Q: What is the target, and what is the binder?
The target sequence is: MTWKVEYKLSDILLLTICAVISGAEGWEDIEDFGETHLDFLKQYGDFENGIPVHDTIARVVSCISP
The starting nanobody is: QVQLVESGGGLVQAGGSLRLSCAASGSIFEDLEIGWYRQAPGKERELVAAIALIPFITYADSVKGRFTISRDNAKNTVYLQMNSLKPEDTAVYYCNFFFLEGTGGDERFKEYWGKGTPVTVSS

In silico complex, binder last:
């Protein structure tokens, strides 16, 4: 059985920007920030599948940063 | 709408070889990354091998020189050739397709995971 997970690009950008402004260092800090502040983030983004694990955040950011 | 069909796992003696396959049904143009991960009992899932959009191949240190990842774009299939297998390679192996869909500010990153194919390497 195949399963999928998806994340909006705009949600990942919102999460990453807010976390970095708040002093996050590294992908694990960004994930922790997202999990801690999910209610706040949902006011501005969808986060239908919650906060991605830090590896996924890193993959997304790497794909959009040539 | 993407379905993944994994095959090639099983039981093999140390020093042996297996070739894992993961075929995706549907059209996936411009995959960002395709790869294999594994998870042994009591351990976290770890990357084994991946091919990124620009054919940038990555291997875990523990499999370099023994495993080879390849892809056949015409068949939407990724392979993992595993040679010189060790008991430490025992795990469930998962394929993963990672890509971006959408336009107009509604872009979504999607990843699809196979159900896993168990590999057991006996002494």
């Amino acid at each position: 059985m195949t399963w999928k997970v998806e994340y909006k690009l705009s949600d990942i950008l919102l999460l990453t920007i807010c976390a970095v402004i708040s002093g996050a260092e590294g992908w694990e800090d960004i994930e922790d920030f997202g999990e801690t502040h999910l209610d706040f983030l949902k006011q501005y983004g969808d986060f239908e599948n919650g906060i991605p694990v830090h590896d996924t955040i890193a993959r997304v950011v790497s794909c959009i940063s040539p | 709408q993407v379905q993944l069909v994994e095959s090639g796992g099983g039981l093999v003696q140390a020093g042996g070889s297996l070739r894992l396959s993961c075929a995706a049904s549907g059209s996936i143009f411009e995959d960002l990354e395709i790869g294999w991960y594994r998870q042994a009992p009591g351990k976290e899932r770890e990357l084994v091998a991946a091919i990124a959009l620009i054919p940038f191949i990555t291997y875990a240190d523990s499999v370099k020189g023994r495993f080879t990842i390849s892809r056949d774009n015409a068949k939407n299939t990724v392979y993992l050739q595993m040679n010189s297998l060790k008991p430490e390679d025992t795990a469930v192996y998962y394929c993963n397709f990672f890509f971006l869909e959408g336009t107009g500010g509604d872009e979504r990153f999607k990843e699809y995971w196979g159900k896993g194919t168990p590999v057991t390497v006996s002494s």

A: The target is a transposase family protein from Gammaproteobacteria, and the sequence may be only one of its domains. Transposases move segments of DNA. The binder is a nanobody, a single antibody domain that reaches its target mainly through three loops, CDR1 to CDR3. Both chains are numbered sequentially from their first residue. Structures and binding changes alike are computed here, and no measurement confirms them.

Q: What does the site on the target look like?

A: It joins two surfaces. One is a strand, Trp3 to Lys8, where the charged side chains Lys4, Glu6 and Lys8 alternate with Trp3, Val5 and Tyr7. The other is a helix carrying Asp55, Thr56, Arg59, Val60, Cys63 and Ile64. Leu9, Ile12 and Glu31 lie in helices too, and Met1, Thr2 and Val53 in loops. A binder therefore meets greasy patches, charges of both signs and a strand's backbone. The starting design has no reliable modelled placement on this site, and it serves as the first baseline.

Q: Round one is L32R + E33D in CDR1, with E111A in CDR3. Rate it as a modification to the binder's binding.

A: Harmful, most likely, by a plain margin, so the baseline stays. Neither version has a trustworthy pose, so no contact can explain the drop. E33D keeps the negative charge on a shorter side chain, L32R swaps a greasy side chain for a positive one, and E111A removes a charge. The prediction doesn't say which of them matters.

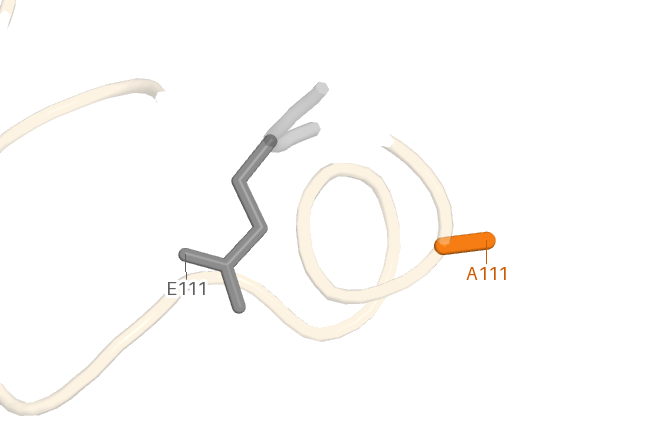
E111A, with the old binder laid onto the new pose, the old side chain in gray and the new one in orange; no target residue is close enough to be drawn in blue. In every panel, a dashed line is a polar contact in that particular model; some don't hold up in repeat predictions, and the text doesn't count them.

Q: Round two is L53V in CDR2, with F98L and K110H in CDR3. Is it expected to increase the affinity of the binder for the target?

A: Yes, a plain increase is expected, and all three substitutions carry forward. A confident pose now appears. Leu98 lies against the target's Arg59 and Val60, while His110 hydrogen-bonds and packs with Lys4 and Glu6. Val53 has no lasting contact. Replacing Lys110 may help by taking a full positive charge away from Lys4, though the three changes aren't separated.

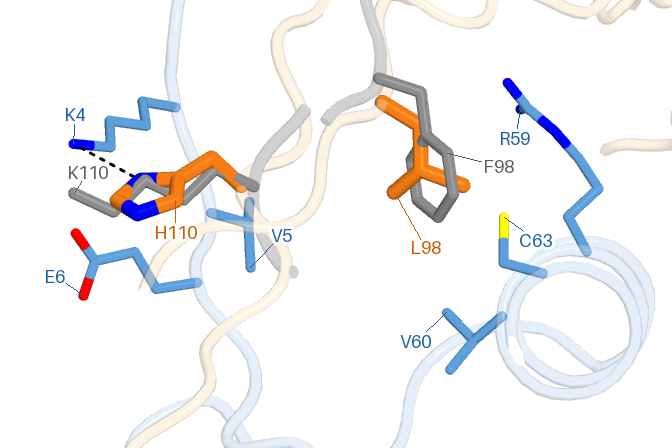
K110H and F98L, with target residues Lys4, Val5, Glu6, Arg59, Val60 and Cys63.

Q: Round three is L98N + E111V + Y112S, all in CDR3. Is it true that it would leave binding to the target unaffected?

A: No, binding would drop, and by a large margin in the prediction. The baseline stays. In it, Leu98 packs on Arg59 and Val60. Glu111 pairs backbone to backbone with Val5, and hydrogen-bonds and packs with Tyr7 and Thr56. Tyr112 covers Thr2 and Lys4. The variant has no dependable pose. A likely reason is that the new side chains give up greasy surface, hydrogen bonding and an aromatic ring all at once.

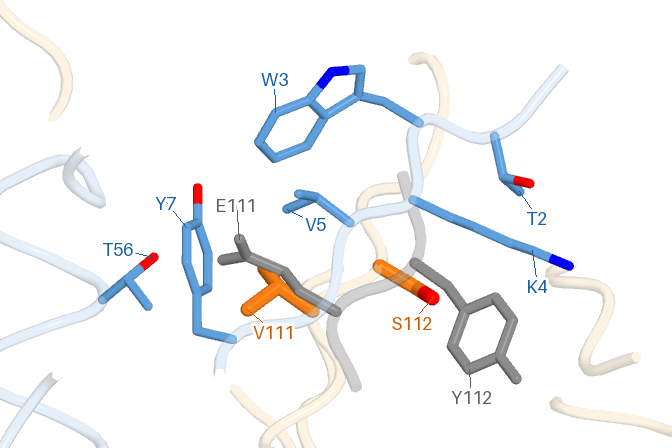
E111V and Y112S, with target residues Thr2, Trp3, Lys4, Val5, Tyr7 and Thr56.

Q: Round four is T103I + E107D, both in CDR3. Does it leave binding unchanged?

A: No, binding goes down plainly in the prediction, and the baseline stays. Thr103 has no steady contact to lose. Glu107 pairs with Leu9 through the backbone and also packs on it. Asp107 has the same charge but is one carbon shorter, which may cost some packing. That is only a guess, because the variant's pose is unreliable and T103I comes along with it.

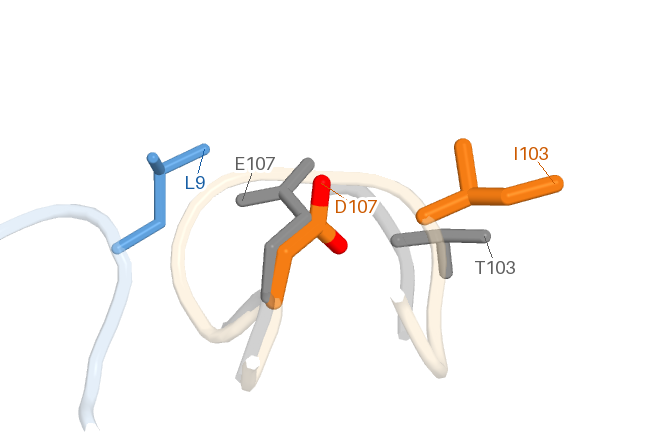
E107D and T103I, with target residue Leu9.

Q: Round five is E33M in CDR1 and F109I in CDR3. Rate it as a modification to the binder's binding.

A: Harmful, most likely, by a plain margin, so Glu33 and Phe109 stay. Met33 gains packing on Arg59 and Cys63 but loses the backbone hydrogen bond that Glu33 makes to Arg59. Ile109 keeps its backbone pairing with Tyr7 and its packing on Leu9 and Val60, but no longer reaches Cys63. Elsewhere, Leu32 gains Cys63 and Glu111 gains a salt bridge with Arg59. Tyr37 trades a hydrogen bond to Thr56 for one to Asp55, and Leu47 loses its backbone bond to Asp55. With gains and losses this mixed, the contacts don't settle the cause.

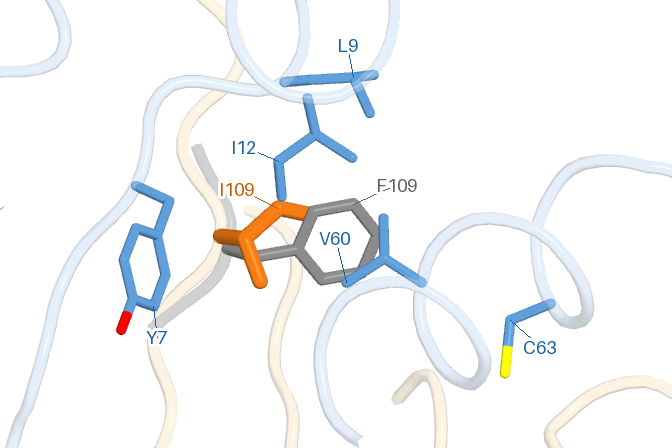
F109I, with target residues Tyr7, Leu9, Ile12, Val60 and Cys63.

Q: Round six is E107L + Y112V, both in CDR3. Is it expected to increase the affinity of the binder for the target?

A: No; a large decrease is expected, and the baseline stays. Glu107 sits on Leu9, and Tyr112 on Thr2 and Lys4. The variant has no confident pose, so the fate of those contacts is unknown. Valine lacks tyrosine's broad ring, which may leave Thr2 and Lys4 less well covered, but E107L could contribute as well.

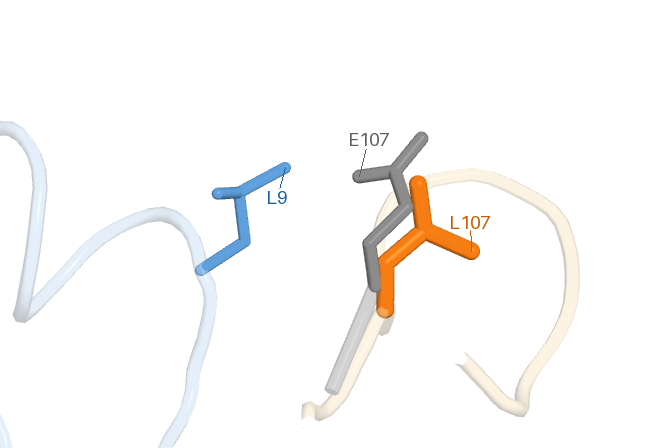
E107L, with target residue Leu9.

Q: Round seven is E33M in CDR1, with E107D + R108V in CDR3. Is it true that it would leave binding to the target unaffected?

A: No, binding would drop by a large margin in the prediction, and the baseline stays. Before the change, Glu33 has its backbone bond to Arg59, Glu107 meets Leu9, and Arg108 lies along Lys8. Afterward no pose can be trusted. Arg108 beside Lys8 puts two positive charges together, so losing it isn't an obvious fault. The contacts leave the result unexplained.

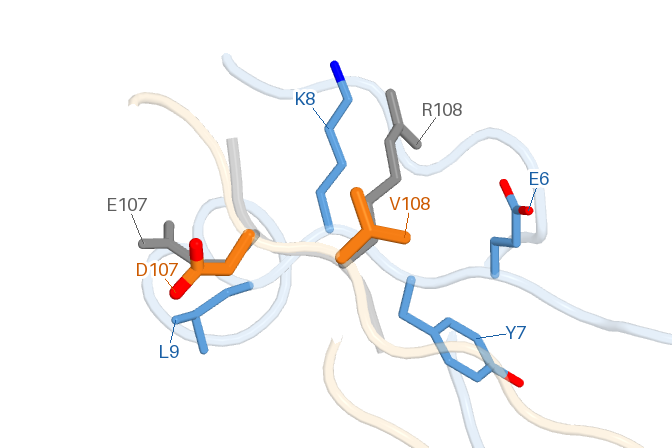
E107D and R108V, with target residues Glu6, Tyr7, Lys8 and Leu9.

Q: Round eight is I34P in CDR1, with R108V + F109I in CDR3. Does it leave binding unchanged?

A: No, binding goes up, and by a large margin in the prediction. All three substitutions join the baseline. Pro34 only grazes Arg59, as Ile34 does. Val108 packs on Glu6 instead of Lys8, and Ile109 keeps Tyr7, Leu9 and Val60 while giving up Cys63. Ala50 gains packing on Arg59, though Tyr94 loses Trp3 and Tyr112 loses Thr2. One plausible benefit is removing Arg108's positive charge from beside Lys8, but no variant isolates it.

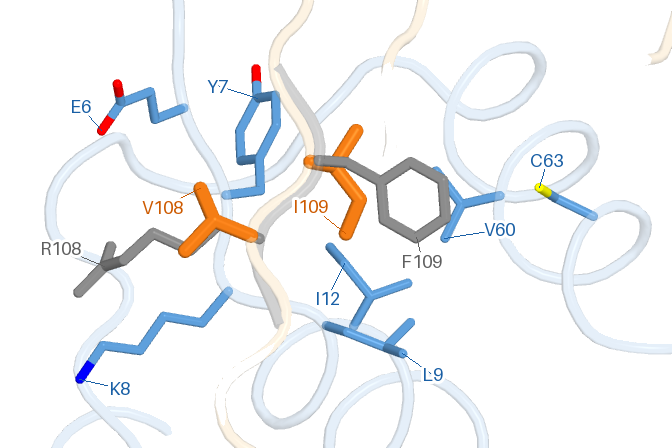
F109I and R108V, with target residues Glu6, Tyr7, Lys8, Leu9, Ile12, Val60 and Cys63.

Q: Round nine is E33M in CDR1 and A52D in CDR2. Rate it as a modification to the binder's binding.

A: Beneficial, most likely, by a plain margin, and both substitutions carry forward. Ala52 touches nothing steadily, whereas Asp52 forms a salt bridge with Arg59. Met33 keeps the backbone hydrogen bond to Arg59 and adds packing on Cys63. Pro34 gains a backbone bond to Arg59, and Leu98 gains Thr56. The opposite charges of Asp52 and Arg59 offer a natural reason, although Met33 may share in the gain.

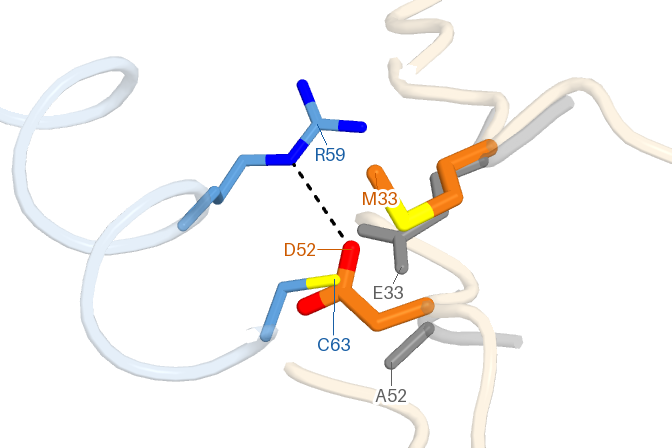
E33M and A52D, with target residues Arg59 and Cys63.

Q: Round ten is F99V + E107D, both in CDR3. Is it expected to increase the affinity of the binder for the target?

A: No; a plain decrease is expected, so the baseline stays. Position 99 has no steady contact before or after. Asp107 keeps both the backbone pairing and the packing on Leu9. Nearby, Asp106 even gains packing on Lys8 and hydrogen bonds to Ser10. The contacts don't account for the drop.

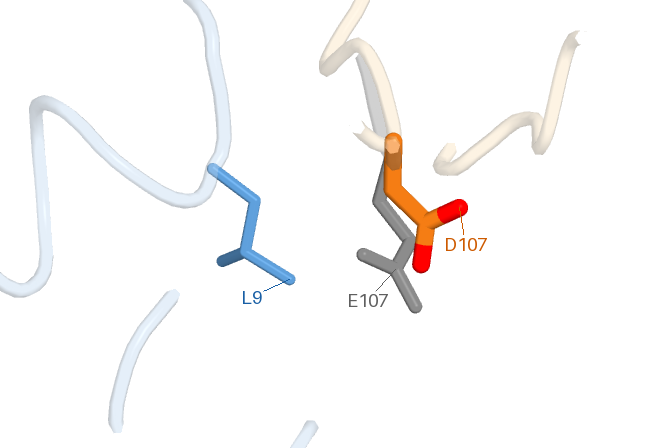
E107D, with target residue Leu9.

Q: Round eleven is A50T in CDR2 and L100P in CDR3. Is it true that it would leave binding to the target unaffected?

A: No, binding would drop by a large margin in the prediction, and the baseline stays. Thr50 still packs on Arg59, while Pro100 loses Leu100's light touch on Cys63 and Ile64. Farther off, Pro34 loses its backbone bond to Arg59, Tyr37 its bond to Thr56, and Leu47 its backbone bond to Asp55. Threonine is bulkier than alanine and may crowd this area, but L100P could equally be at fault.

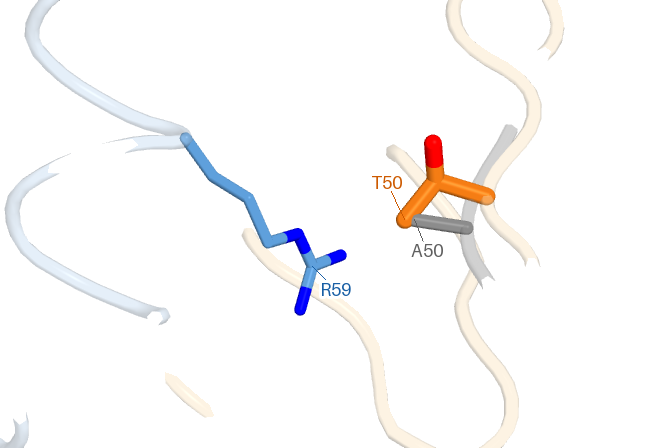
A50T, with target residue Arg59.

Q: Round twelve is G35N in CDR1, with L98W + E111F in CDR3. Does it leave binding unchanged?

A: No, binding goes down by a large margin in the prediction, and the baseline stays. There are real gains: Asn35 hydrogen-bonds to Arg59, Trp98 spreads over Arg59, Val60 and Cys63, and Phe111 packs on Tyr7, Thr56 and Val60. Phe111 also keeps the backbone pairing with Val5 but loses Glu111's hydrogen bond to Thr56. Met33 and Pro34 lose their backbone bonds to Arg59, and Tyr37 loses Thr56. Perhaps the three larger side chains shift their neighbors out of place.

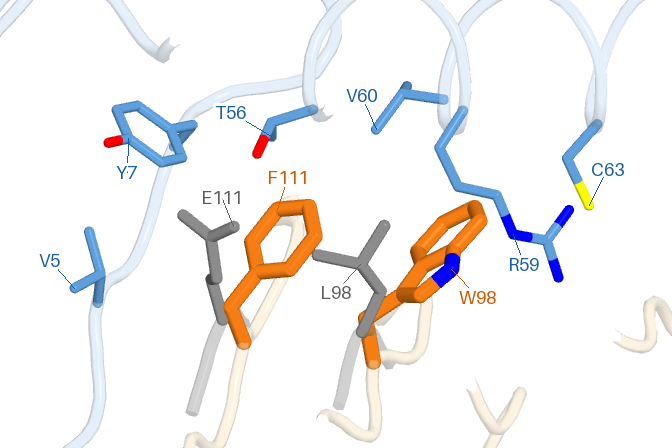
E111F and L98W, with target residues Val5, Tyr7, Thr56, Arg59, Val60 and Cys63.

Q: Round thirteen is N96I + V108T + Y112V, all in CDR3. Rate it as a modification to the binder's binding.

A: Harmful, most likely, by a large margin, so the baseline stays. Asn96 hydrogen-bonds to Arg59, and Ile96, whose side chain can't, has no steady contact. Thr108 still packs on Glu6. Val112 keeps Lys4 but loses Thr2. Leu4 also loses its backbone bond to Thr2, and Tyr37 its bonds to Thr56 and Arg59. The lost polar contact at Arg59 probably matters, though Y112V may too.

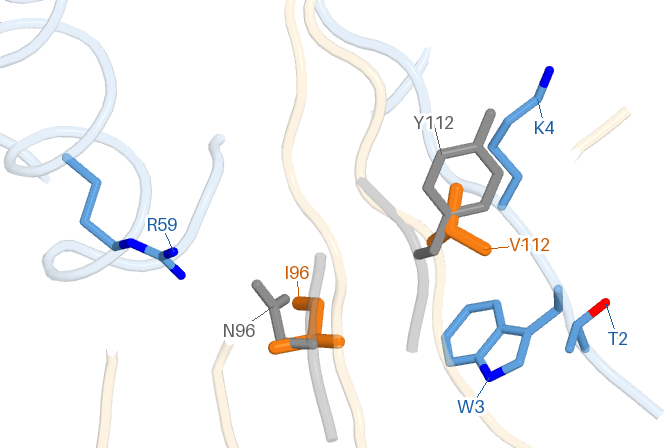
Y112V and N96I, with target residues Thr2, Trp3, Lys4 and Arg59.

Q: Round fourteen is I57T in CDR2, with E107L + I109L in CDR3. Is it expected to increase the affinity of the binder for the target?

A: No; a plain decrease is expected, and the baseline stays. Position 57 has no steady contact either way, and Leu107 keeps Glu107's contacts with Leu9. Leu109 still pairs with Tyr7 and packs on Tyr7 and Val60, but loses Leu9. Leucine's differently branched side chain may fit this spot less well than isoleucine's, a tentative reading with three changes made together.

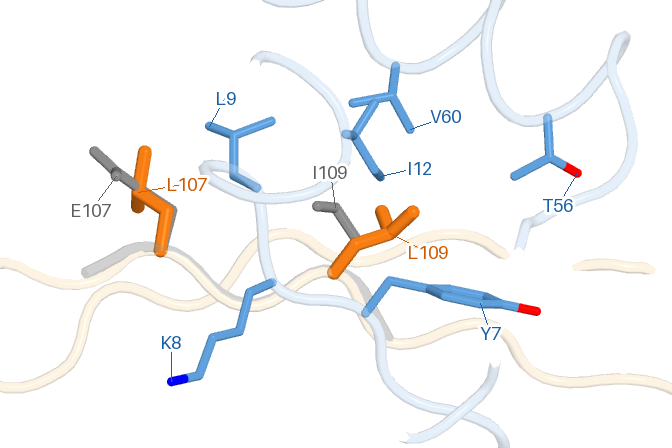
I109L and E107L, with target residues Tyr7, Lys8, Leu9, Ile12, Thr56 and Val60.

Q: Round fifteen is M33L + G35L in CDR1, with D52S in CDR2. Is it true that it would leave binding to the target unaffected?

A: No, binding would drop by a large margin in the prediction, and the baseline stays. Ser52 has no charge, so the salt bridge with Arg59 goes, which is the likeliest single reason. Leu33 keeps the backbone bond to Arg59 but loses Cys63, and Leu35 packs on Arg59 where Gly35 only grazes it. Pro34 loses its backbone bond to Arg59, and Tyr37 its bonds to Thr56 and Arg59.

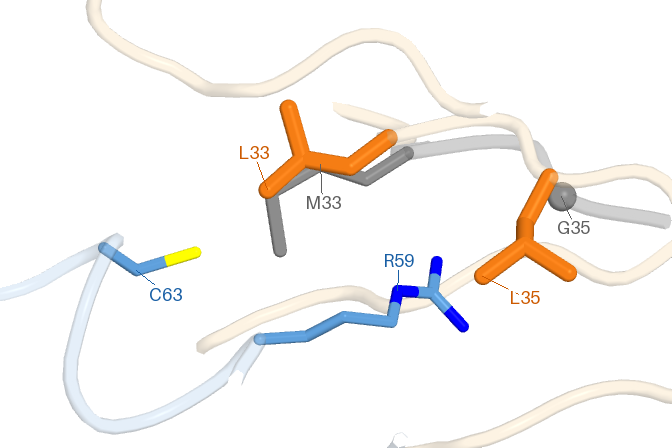
M33L and G35L, with target residues Arg59 and Cys63.

Q: Round sixteen is D52N in CDR2, with I109N + H110L in CDR3. Does it leave binding unchanged?

A: No, binding goes down by a large margin in the prediction, and the baseline stays. The variant has no confident pose. At stake are Asp52's salt bridge with Arg59, Ile109's packing on Tyr7, Leu9 and Val60, and His110's hydrogen bonds to Lys4 and Glu6. The chemistry is mismatched at each place: a charge is neutralized, a greasy side chain turns polar, and a polar one turns greasy.

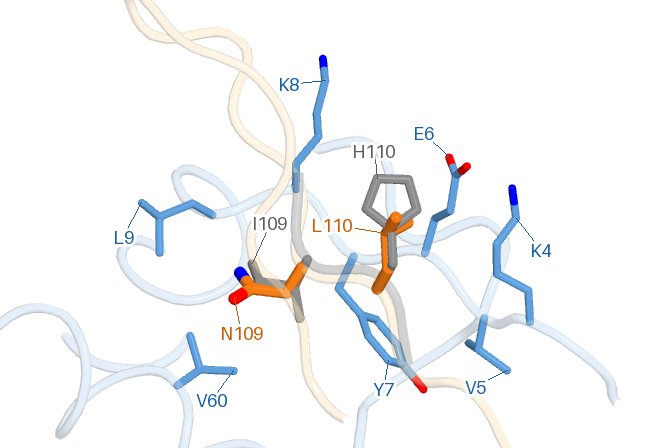
I109N and H110L, with target residues Lys4, Val5, Glu6, Tyr7, Lys8, Leu9 and Val60.

Q: Round seventeen is L98I + V108I, both in CDR3. Rate it as a modification to the binder's binding.

A: Neutral, most likely, and the baseline stays as it is. Ile98 keeps Arg59 but loses Thr56, while Ile108 keeps Glu6 and adds Lys8. All four side chains are greasy and of similar size, which probably explains why so little changes.

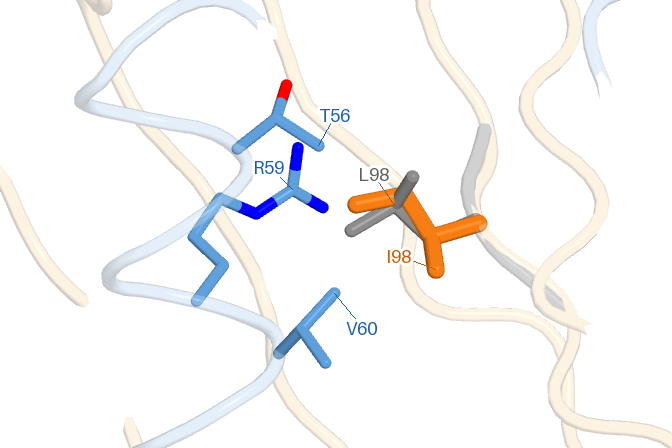
L98I, with target residues Thr56, Arg59 and Val60.

Q: Round eighteen is N96T + E107Q + Y112E, all in CDR3. Is it expected to increase the affinity of the binder for the target?

A: No; a large decrease is expected, and the baseline stays. Thr96 only brushes Arg59, where Asn96 hydrogen-bonds to it. Gln107 keeps its contacts with Leu9. Glu112 still packs on Lys4 but loses Thr2. Leu100 gains Cys63, yet Leu4 loses its backbone bond to Thr2, Tyr37 its bond to Arg59, and Leu47 its packing on Arg59. Threonine's shorter side chain may simply fall short of Arg59, though Y112E could matter as much.

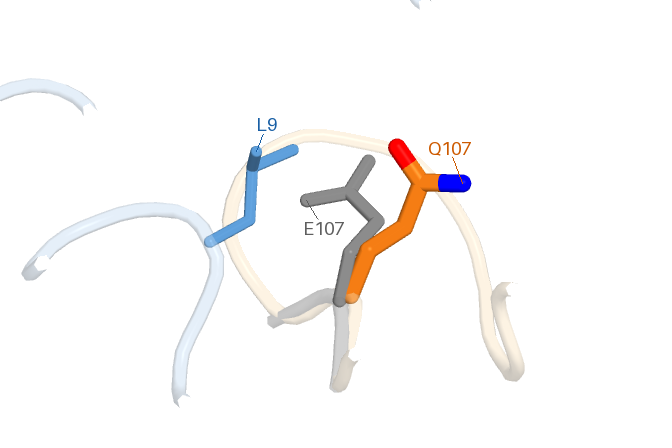
E107Q, with target residue Leu9.

Q: Which design is the overall best?

A: It is the round nine baseline, predicted to bind far better than the starting nanobody. It carries E33M, I34P, A52D, L53V, F98L, R108V, F109I and K110H.
The final sequence is: QVQLVESGGGLVQAGGSLRLSCAASGSIFEDLMPGWYRQAPGKERELVAAIDVIPFITYADSVKGRFTISRDNAKNTVYLQMNSLKPEDTAVYYCNFLFLEGTGGDEVIHEYWGKGTPVTVSS

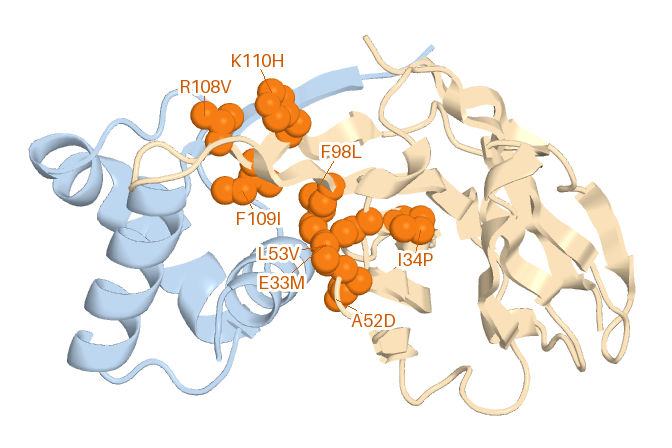
The whole final complex, with the target in pale blue, the binder in pale orange, and the side chains that differ from the start as orange spheres.

Q: So what does this target want from a binder?

A: The predictions favor serving both surfaces at once. On the helix, Arg59 is the hub. It favors an acid at position 52 and a hydrogen-bonding Asn at 96, with Tyr37 adding a further bond. Ala50 and a medium-sized greasy residue at 98, Leu or Ile, pack around it, and Met33 reaches Cys63. Variants that replace Asp52 or Asn96 all fare far worse, though always alongside other changes.

Along the strand, residues 109, 111 and 113 pair backbone to backbone with Tyr7, Val5 and Trp3. Position 109 favors Ile, 110 a polar His between Lys4 and Glu6, and 111 a Glu that bonds to Thr56. Position 112 favors Tyr over Thr2 and Lys4: Ser, Val and Glu all appear only in much weaker variants. Position 108 accepts Val or Ile beside Glu6.

Glu107 is best kept, with less certainty about why. Asp, Leu and Gln there appear only in losing combinations, even when the contacts with Leu9 survive.

What to avoid is positive charge facing Lys4 or Lys8, loss of the acid facing Arg59, and added bulk at positions 35 and 50, the last on thinner evidence. One blemish remains untested: the binder's Glu44 lies near the target's Glu31, so two negative charges face each other.